Scientist: A leucine juts from a loop of the target, a DivIVA domain-containing protein from Streptosporangiaceae, and a nanobody gathers side chains around it.

The target is: MRDRHLVDDVNEPASRYAFDVVMRGYDRHLVHDLLQRVEKTLTGTANELERITPDAIRMAKLKVAFRGYHRSQVDAALLDCVRRLEKA

The starting nanobody is: EVQLVESGGGLVQAGESLRLSCAASGSTSGISFTGWYRQPPGKQREGVAAIDRADITAYAESVKGRFAISKANAKNTVYLQMNSLRPEDTAVYYCKVTADGRDYWGQGTQVTVSS

Predicted structure:
């Protein structure tokens, strides 16, 4: 059974998503930065240049790191982000 | 601390192109977000384009399709390619970075577009 890590190393107390840390997963800082922009956009606190769109998420190229977040888990979270942004 | 130097501004005719550069030095490893802003004569500073650590870009509506932001990570430099310039693009252009939660600004470079 694989242990899961919350996205709490970036200190987001109410983090919506949790990901396993695995070998050759997505770079954790890049995932965190992307999810922060999504939350800023959804809460209306992103400025014009910080706002992110569903298309930008679909085109994002997340680098793979030696130890990173489980890729399929992140992909599912990003799909959820797309749905949330389209519903808003 | 991060120091920023903008360059590449100047006087051009409408329809021409310019490329601005923003070279970062100092403690650059923490840079997560770089943006270009501009202040037209007599107006407030406004956002133009930005690029984040994952190369996700954003543009103001007034420049989409004409301006392109890019970066050269090995040089700690961010570029703004400005095509099809218009007189209303006349402004002082500033580079801003966000590093470790703090914002740093360059001194600005003047772009003047004549008709």
């Amino acid at each position: 059974m694989r242990d899961r890590h919350l996205v709490d190393d970036v200190n987001e107390p109410a983090s919506r998503y949790a990901f396993d840390v695995v070998m050759r997963g997505y770079d954790r800082h890049l995932v965190h930065d992307l999810l922060q922009r999504v939350e800023k956009t959804l809460t209306g606190t992103a400025n014009e240049l910080e706002r992110i769109t569903p298309d930008a998420i679909r085109m994002a190229k997340l680098k793979v790191a030696f130890r990173g977040y489980h890729r399929s888990q992140v992909d599912a979270a990003l799909l959820d982000c797309v749905r949330r942004l389209e519903k808003a | 601390e991060v120091q920023l130097v903008e360059s590449g501004g100047g006087l051009v005719q409408a329809g021409e192109s310019l490329r601005l550069s923003c070279a970062a030095s100092g403690s650059t490893s923490g840079i997560s977000f770089t943006g270009w802003y501009r202040q037209p004569p007599g107006k407030q500073r406004e956002g133009v384009a930005a690029i984040d650590r994952a190369d996700i870009t954003a543009y103001a509506e007034s420049v989409k399709g004409r301006f392109a932001i890019s970066k050269a990570n090995a040089k700690n430099t961010v570029y703004l390619q400005m095509n099809s310039l218009r007189p209303e693009d006349t402004a002082v252009y500033y580079c801003k970075v966000t590093a470790d939660g703090r914002d740093y600004w360059g001194q600005g470079t003047q772009v003047t577009v004549s008709s």

Colleague: Structures and outcomes here are computed predictions, with no binding measurements behind them. Numbering runs sequentially along each chain, without an antibody scheme. That leucine is L49, which meets the binder's F33, Y37, A50 and A58. The binder's D52 and R53 form salt bridges with the target's R37 and D33, respectively.

Scientist: Would F33E+A54S make the binder better?

Colleague: Probably not; it looks worse. In CDR1, F33 lies against the target's L49 and E50, while A54 in CDR2 grazes the target. The variant has no reliable pose. Glutamate may repel E50, but the mutations aren't separated.

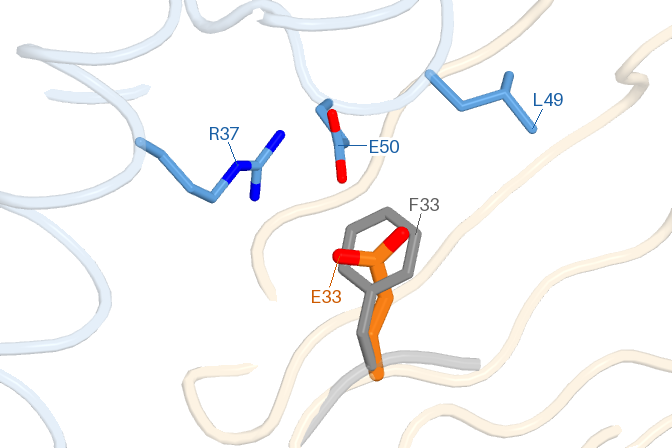
F33E laid onto the earlier pose near target R37, L49 and E50, with the old side chain gray, the new orange and the target blue. Here and below, any dashes link polar atoms that lie close in one sampled model; the text counts only contacts that most of the models share.

Scientist: Would A58L, in CDR2, tighten or loosen the grip on the target?

Colleague: Loosen it, the predictions say. Alanine nestles against the target's L49, whereas leucine yields no dependable pose, perhaps for lack of room.

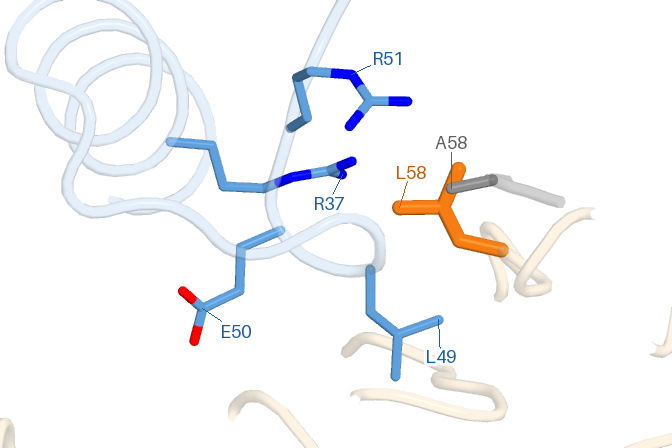
A58L near target R37, L49, E50 and R51.

Scientist: Statement: A58S would impair recognition of the target. True?

Colleague: Not true; predicted recognition improves. Serine keeps the L49 contact and hydrogen-bonds to the target's R37 and L49 backbone, apparently adding polar contacts with little bulk. It becomes the baseline.

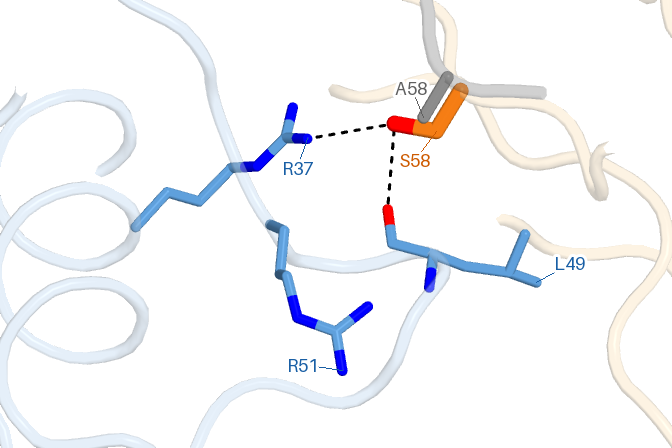
A58S with target R37, L49 and R51.

Scientist: Would A54L make a better binder?

Colleague: Probably, yes. Alanine only brushes the target's L30, while leucine reaches L30, L34 and L62, plausibly covering a hydrophobic patch. The binder's framework Y37 gains a hydrogen bond to target N47, though binder I56 leaves target A60. A54L joins the baseline.

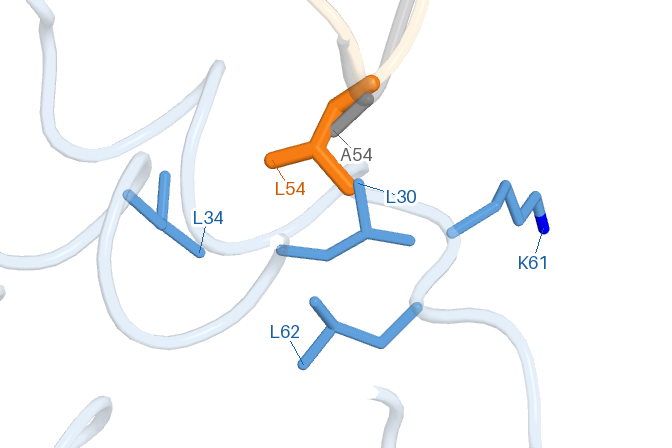
A54L with target L30, L34, K61 and L62.

Scientist: Does F33A tighten or loosen the grip?

Colleague: It is predicted to loosen it. Alanine seems too short to replace the ring against the target's L49 and E50. The bond to N47 also goes, and a new backbone hydrogen bond from binder E61 to target E48 doesn't compensate.

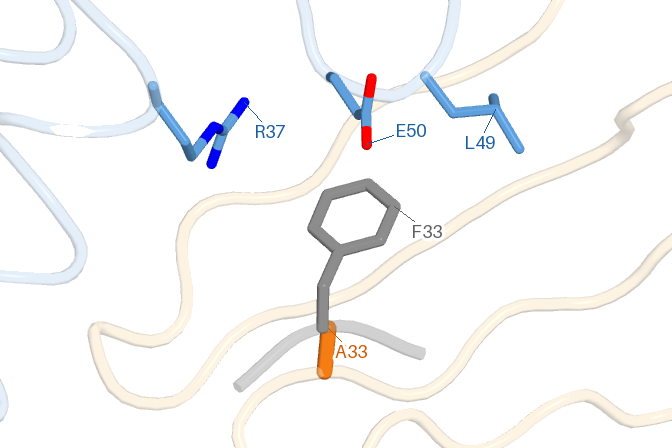
F33A near target R37, L49 and E50.

Scientist: Suppose I say A50I+S58W impairs recognition. True?

Colleague: True, and severely, as modelled. Both small CDR2 residues touch the target's L49, and enlarging them leaves no credible pose. Crowding is plausible, though neither can be blamed alone.

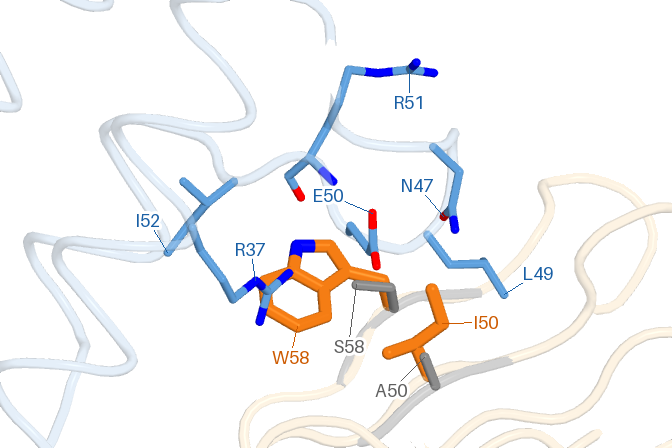
A50I+S58W laid onto the earlier pose near target R37, L49, E50 and I52.

Scientist: Would F33M+I56L improve the binder?

Colleague: Probably, yes. Methionine keeps the ring's contact with target E50 and trades L49 for R37. In CDR2, I56 skims several target residues, whereas leucine settles on A60. Either could supply a better fit, and both enter the baseline.

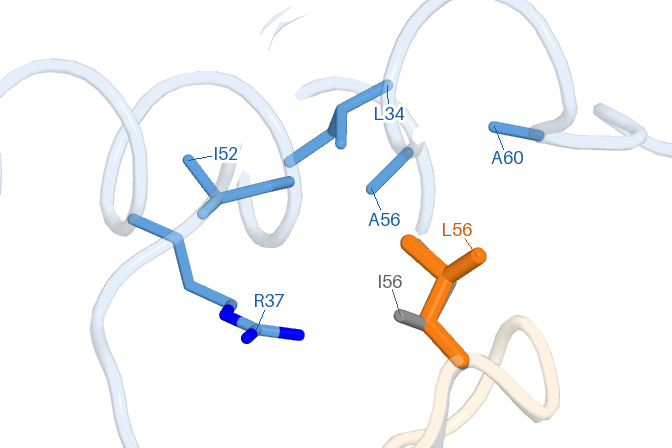
I56L with target L34, R37, I52, A56 and A60.

Scientist: Would L56I+S58F make the grip tighter or looser?

Colleague: Far looser, by prediction. The baseline's contacts with target A60 and L49 give way to an uncertain pose. Phenylalanine lacks serine's hydroxyl and may crowd the loop, though it isn't changed alone.

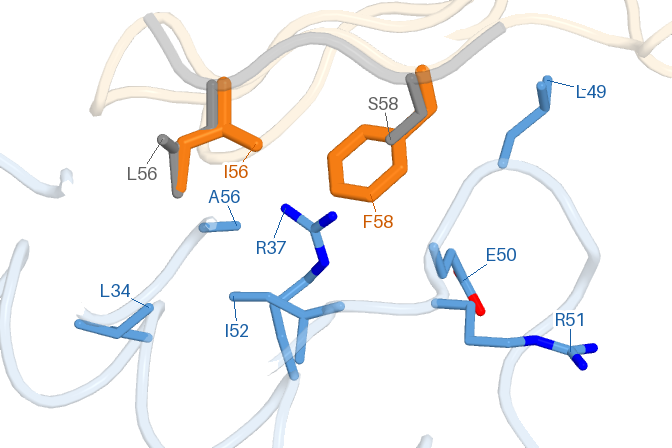
L56I+S58F near target L34, R37, L49 and I52.

Scientist: L56I+S58N would impair recognition. True or false?

Colleague: False; predicted recognition holds about steady, so the baseline stays. Isoleucine shifts from the target's A60 to A56. Asparagine keeps the R37 bond and L49 packing, but bonds to the target backbone at R51 instead of L49. That suggests phenylalanine is the previous design's main problem.

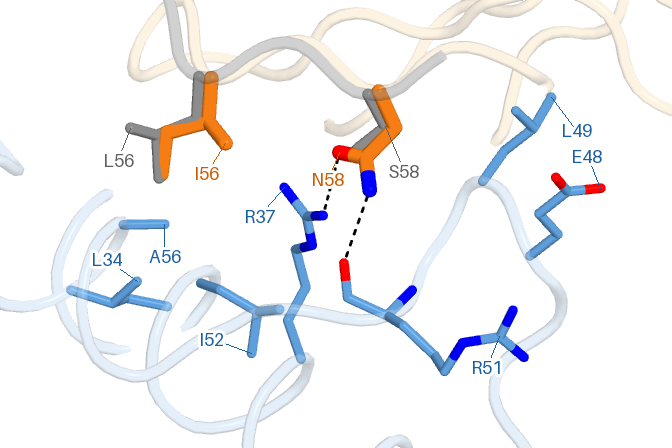
L56I+S58N with target R37, L49, R51 and A56.

Scientist: Would A50F+L54N make the binder better?

Colleague: Probably not; it looks much worse. Phenylalanine extends beyond the target's L49 to R37 and E50. Asparagine touches target L30 and bonds to its backbone, but abandons L34 and L62. Lost hydrophobic cover, crowding or both could be responsible.

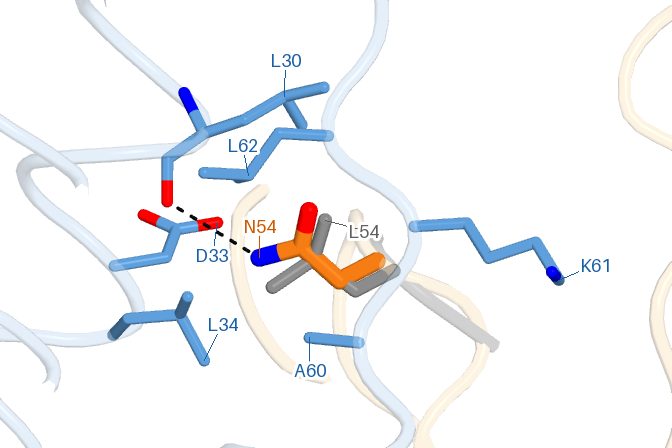
L54N with target L30, L34 and L62.

Scientist: Does R53A, in CDR2, strengthen or weaken the hold?

Colleague: It weakens the predicted hold sharply. Arginine lies along the target's L30 and pairs with D33. Alanine offers neither reach nor charge, which may be why no convincing pose emerges.

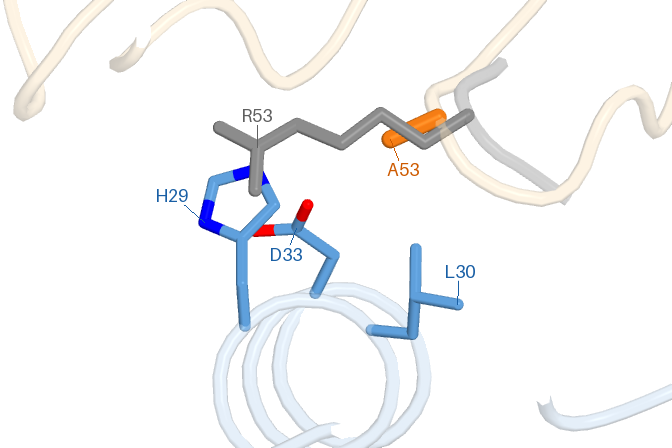
R53A near target H29, L30 and D33.

Scientist: Statement: S32Y+D100N would harm recognition. True?

Colleague: Not true; recognition is expected to improve. In CDR1, serine scarcely reaches the target's D33, while tyrosine rests on it and hydrogen-bonds to E50. The binder's M33 loses its contact with target R37. Position 100, in CDR3, makes no lasting contact either way, but loses a negative charge. Credit can't be divided, and both join the baseline.

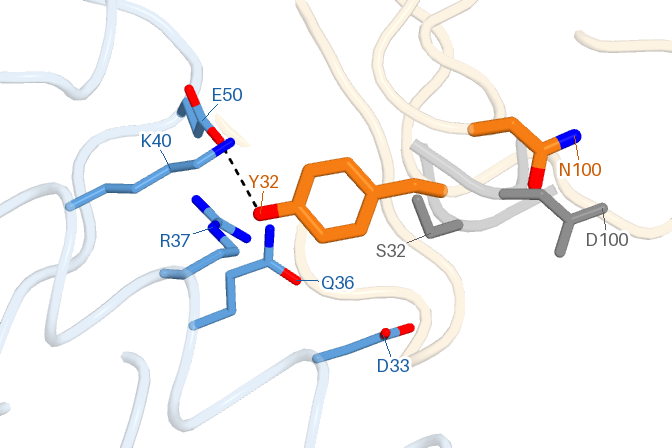
S32Y+D100N, shown with target D33, R37 and E50.

Scientist: Is Y32V+L54P an improvement?

Colleague: Probably not; it looks far worse. It removes tyrosine from the target's D33 and E50 and leucine from the hydrophobic patch, leaving no trustworthy pose. Proline might also distort CDR2.

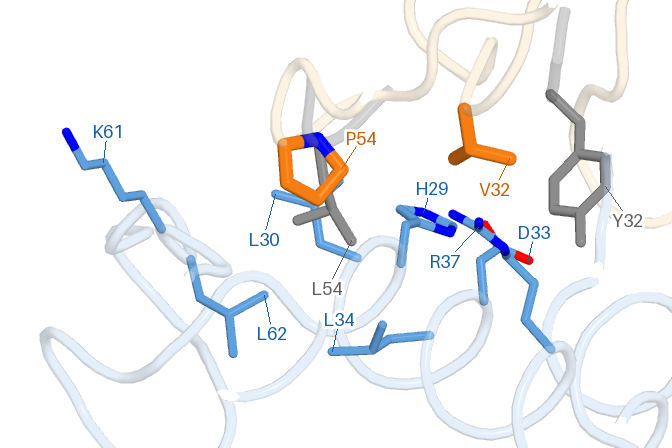
Y32V+L54P near target L30, D33, L34 and L62.

Scientist: Would K96Y, in CDR3, tighten or loosen the grip?

Colleague: Neither, likely. Lysine grazes the target's N47, and tyrosine merely brushes N47 and L49, so this position seems peripheral. The baseline keeps lysine.

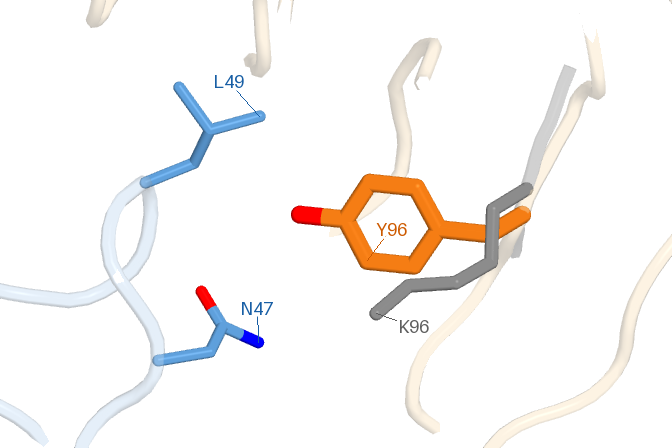
K96Y near target N47 and L49.

Scientist: L56V would impair recognition. Is that true?

Colleague: True; predicted recognition falls steeply. The shorter valine touches target I52 instead of A60, so reach may matter. Yet binder M33 regains target R37 and binder S58 bonds to the target's R51 backbone, so the contacts don't explain so large a drop.

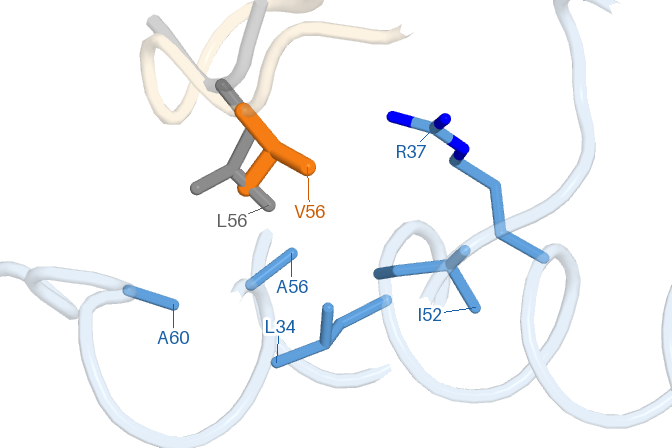
L56V with target I52, A56 and A60.

Scientist: Would Y32T make the binder better?

Colleague: Probably not; it looks unchanged. Threonine loses the bond to target E50 and only skims D33, while binder M33 recovers target R37. Tyrosine stays in the baseline, but its contacts appear replaceable.

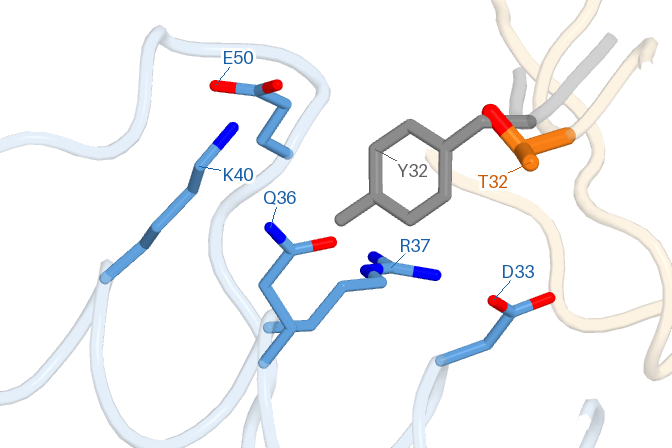
Y32T near target D33, R37 and E50.

Scientist: Would S58P tighten or loosen the grip?

Colleague: Loosen it greatly, in the predictions, with no settled pose. Proline cannot donate serine's hydrogen bond to the target's L49 backbone, and may strain the binder's own backbone.

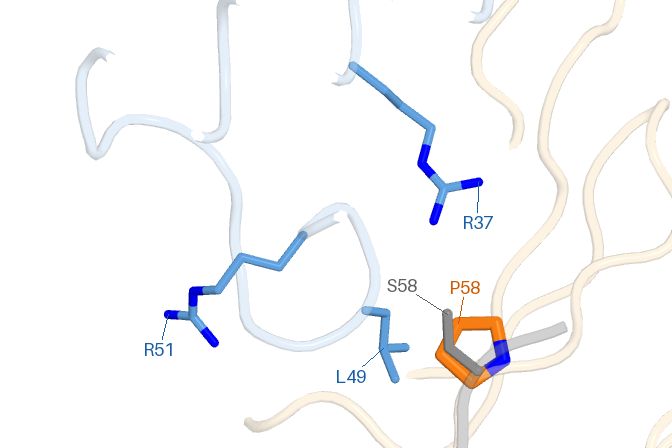
S58P near target R37, L49 and R51.

Scientist: Which design comes out best overall?

Colleague: The one carrying S32Y+F33M+A54L+I56L+A58S+D100N. It is predicted to be far better than the start, with a confidently modelled interface.

Its sequence is: EVQLVESGGGLVQAGESLRLSCAASGSTSGIYMTGWYRQPPGKQREGVAAIDRLDLTSYAESVKGRFAISKANAKNTVYLQMNSLRPEDTAVYYCKVTANGRDYWGQGTQVTVSS

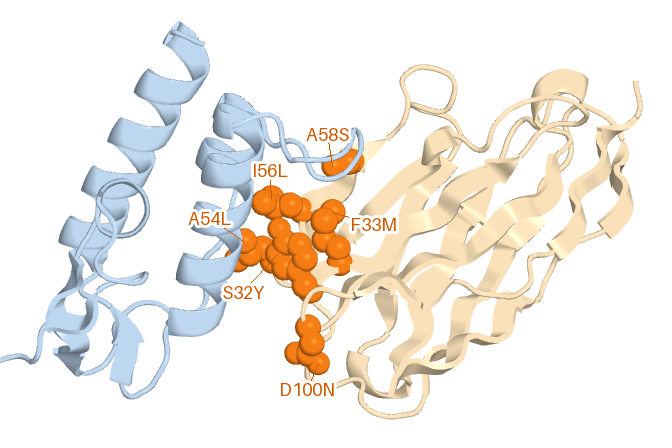
The final complex, with the target pale blue, the binder pale orange and side chains differing from the start as orange spheres.

Scientist: So what does this target want from a binder?

Colleague: The predictions favor a close fit around the target's L49, made by binder Y37, A50 and a compact, polar residue at 58, preferably serine. Along the target's helix, they favor binder R53 opposite D33 and retain D52 opposite R37, although D52 is never varied. Leucine suits binder position 54, covering target L30, L34 and L62, and position 56, reaching A60. Binder position 33 does well with a sizeable nonpolar side chain beside target E50, while 32 and 96 allow some latitude.

They disfavor alanine at binder positions 33 and 53, valine at 56, and proline or large hydrophobic residues at 58. Enlarging 50 or putting asparagine or proline at 54 also looks risky, though that evidence comes only from paired mutations.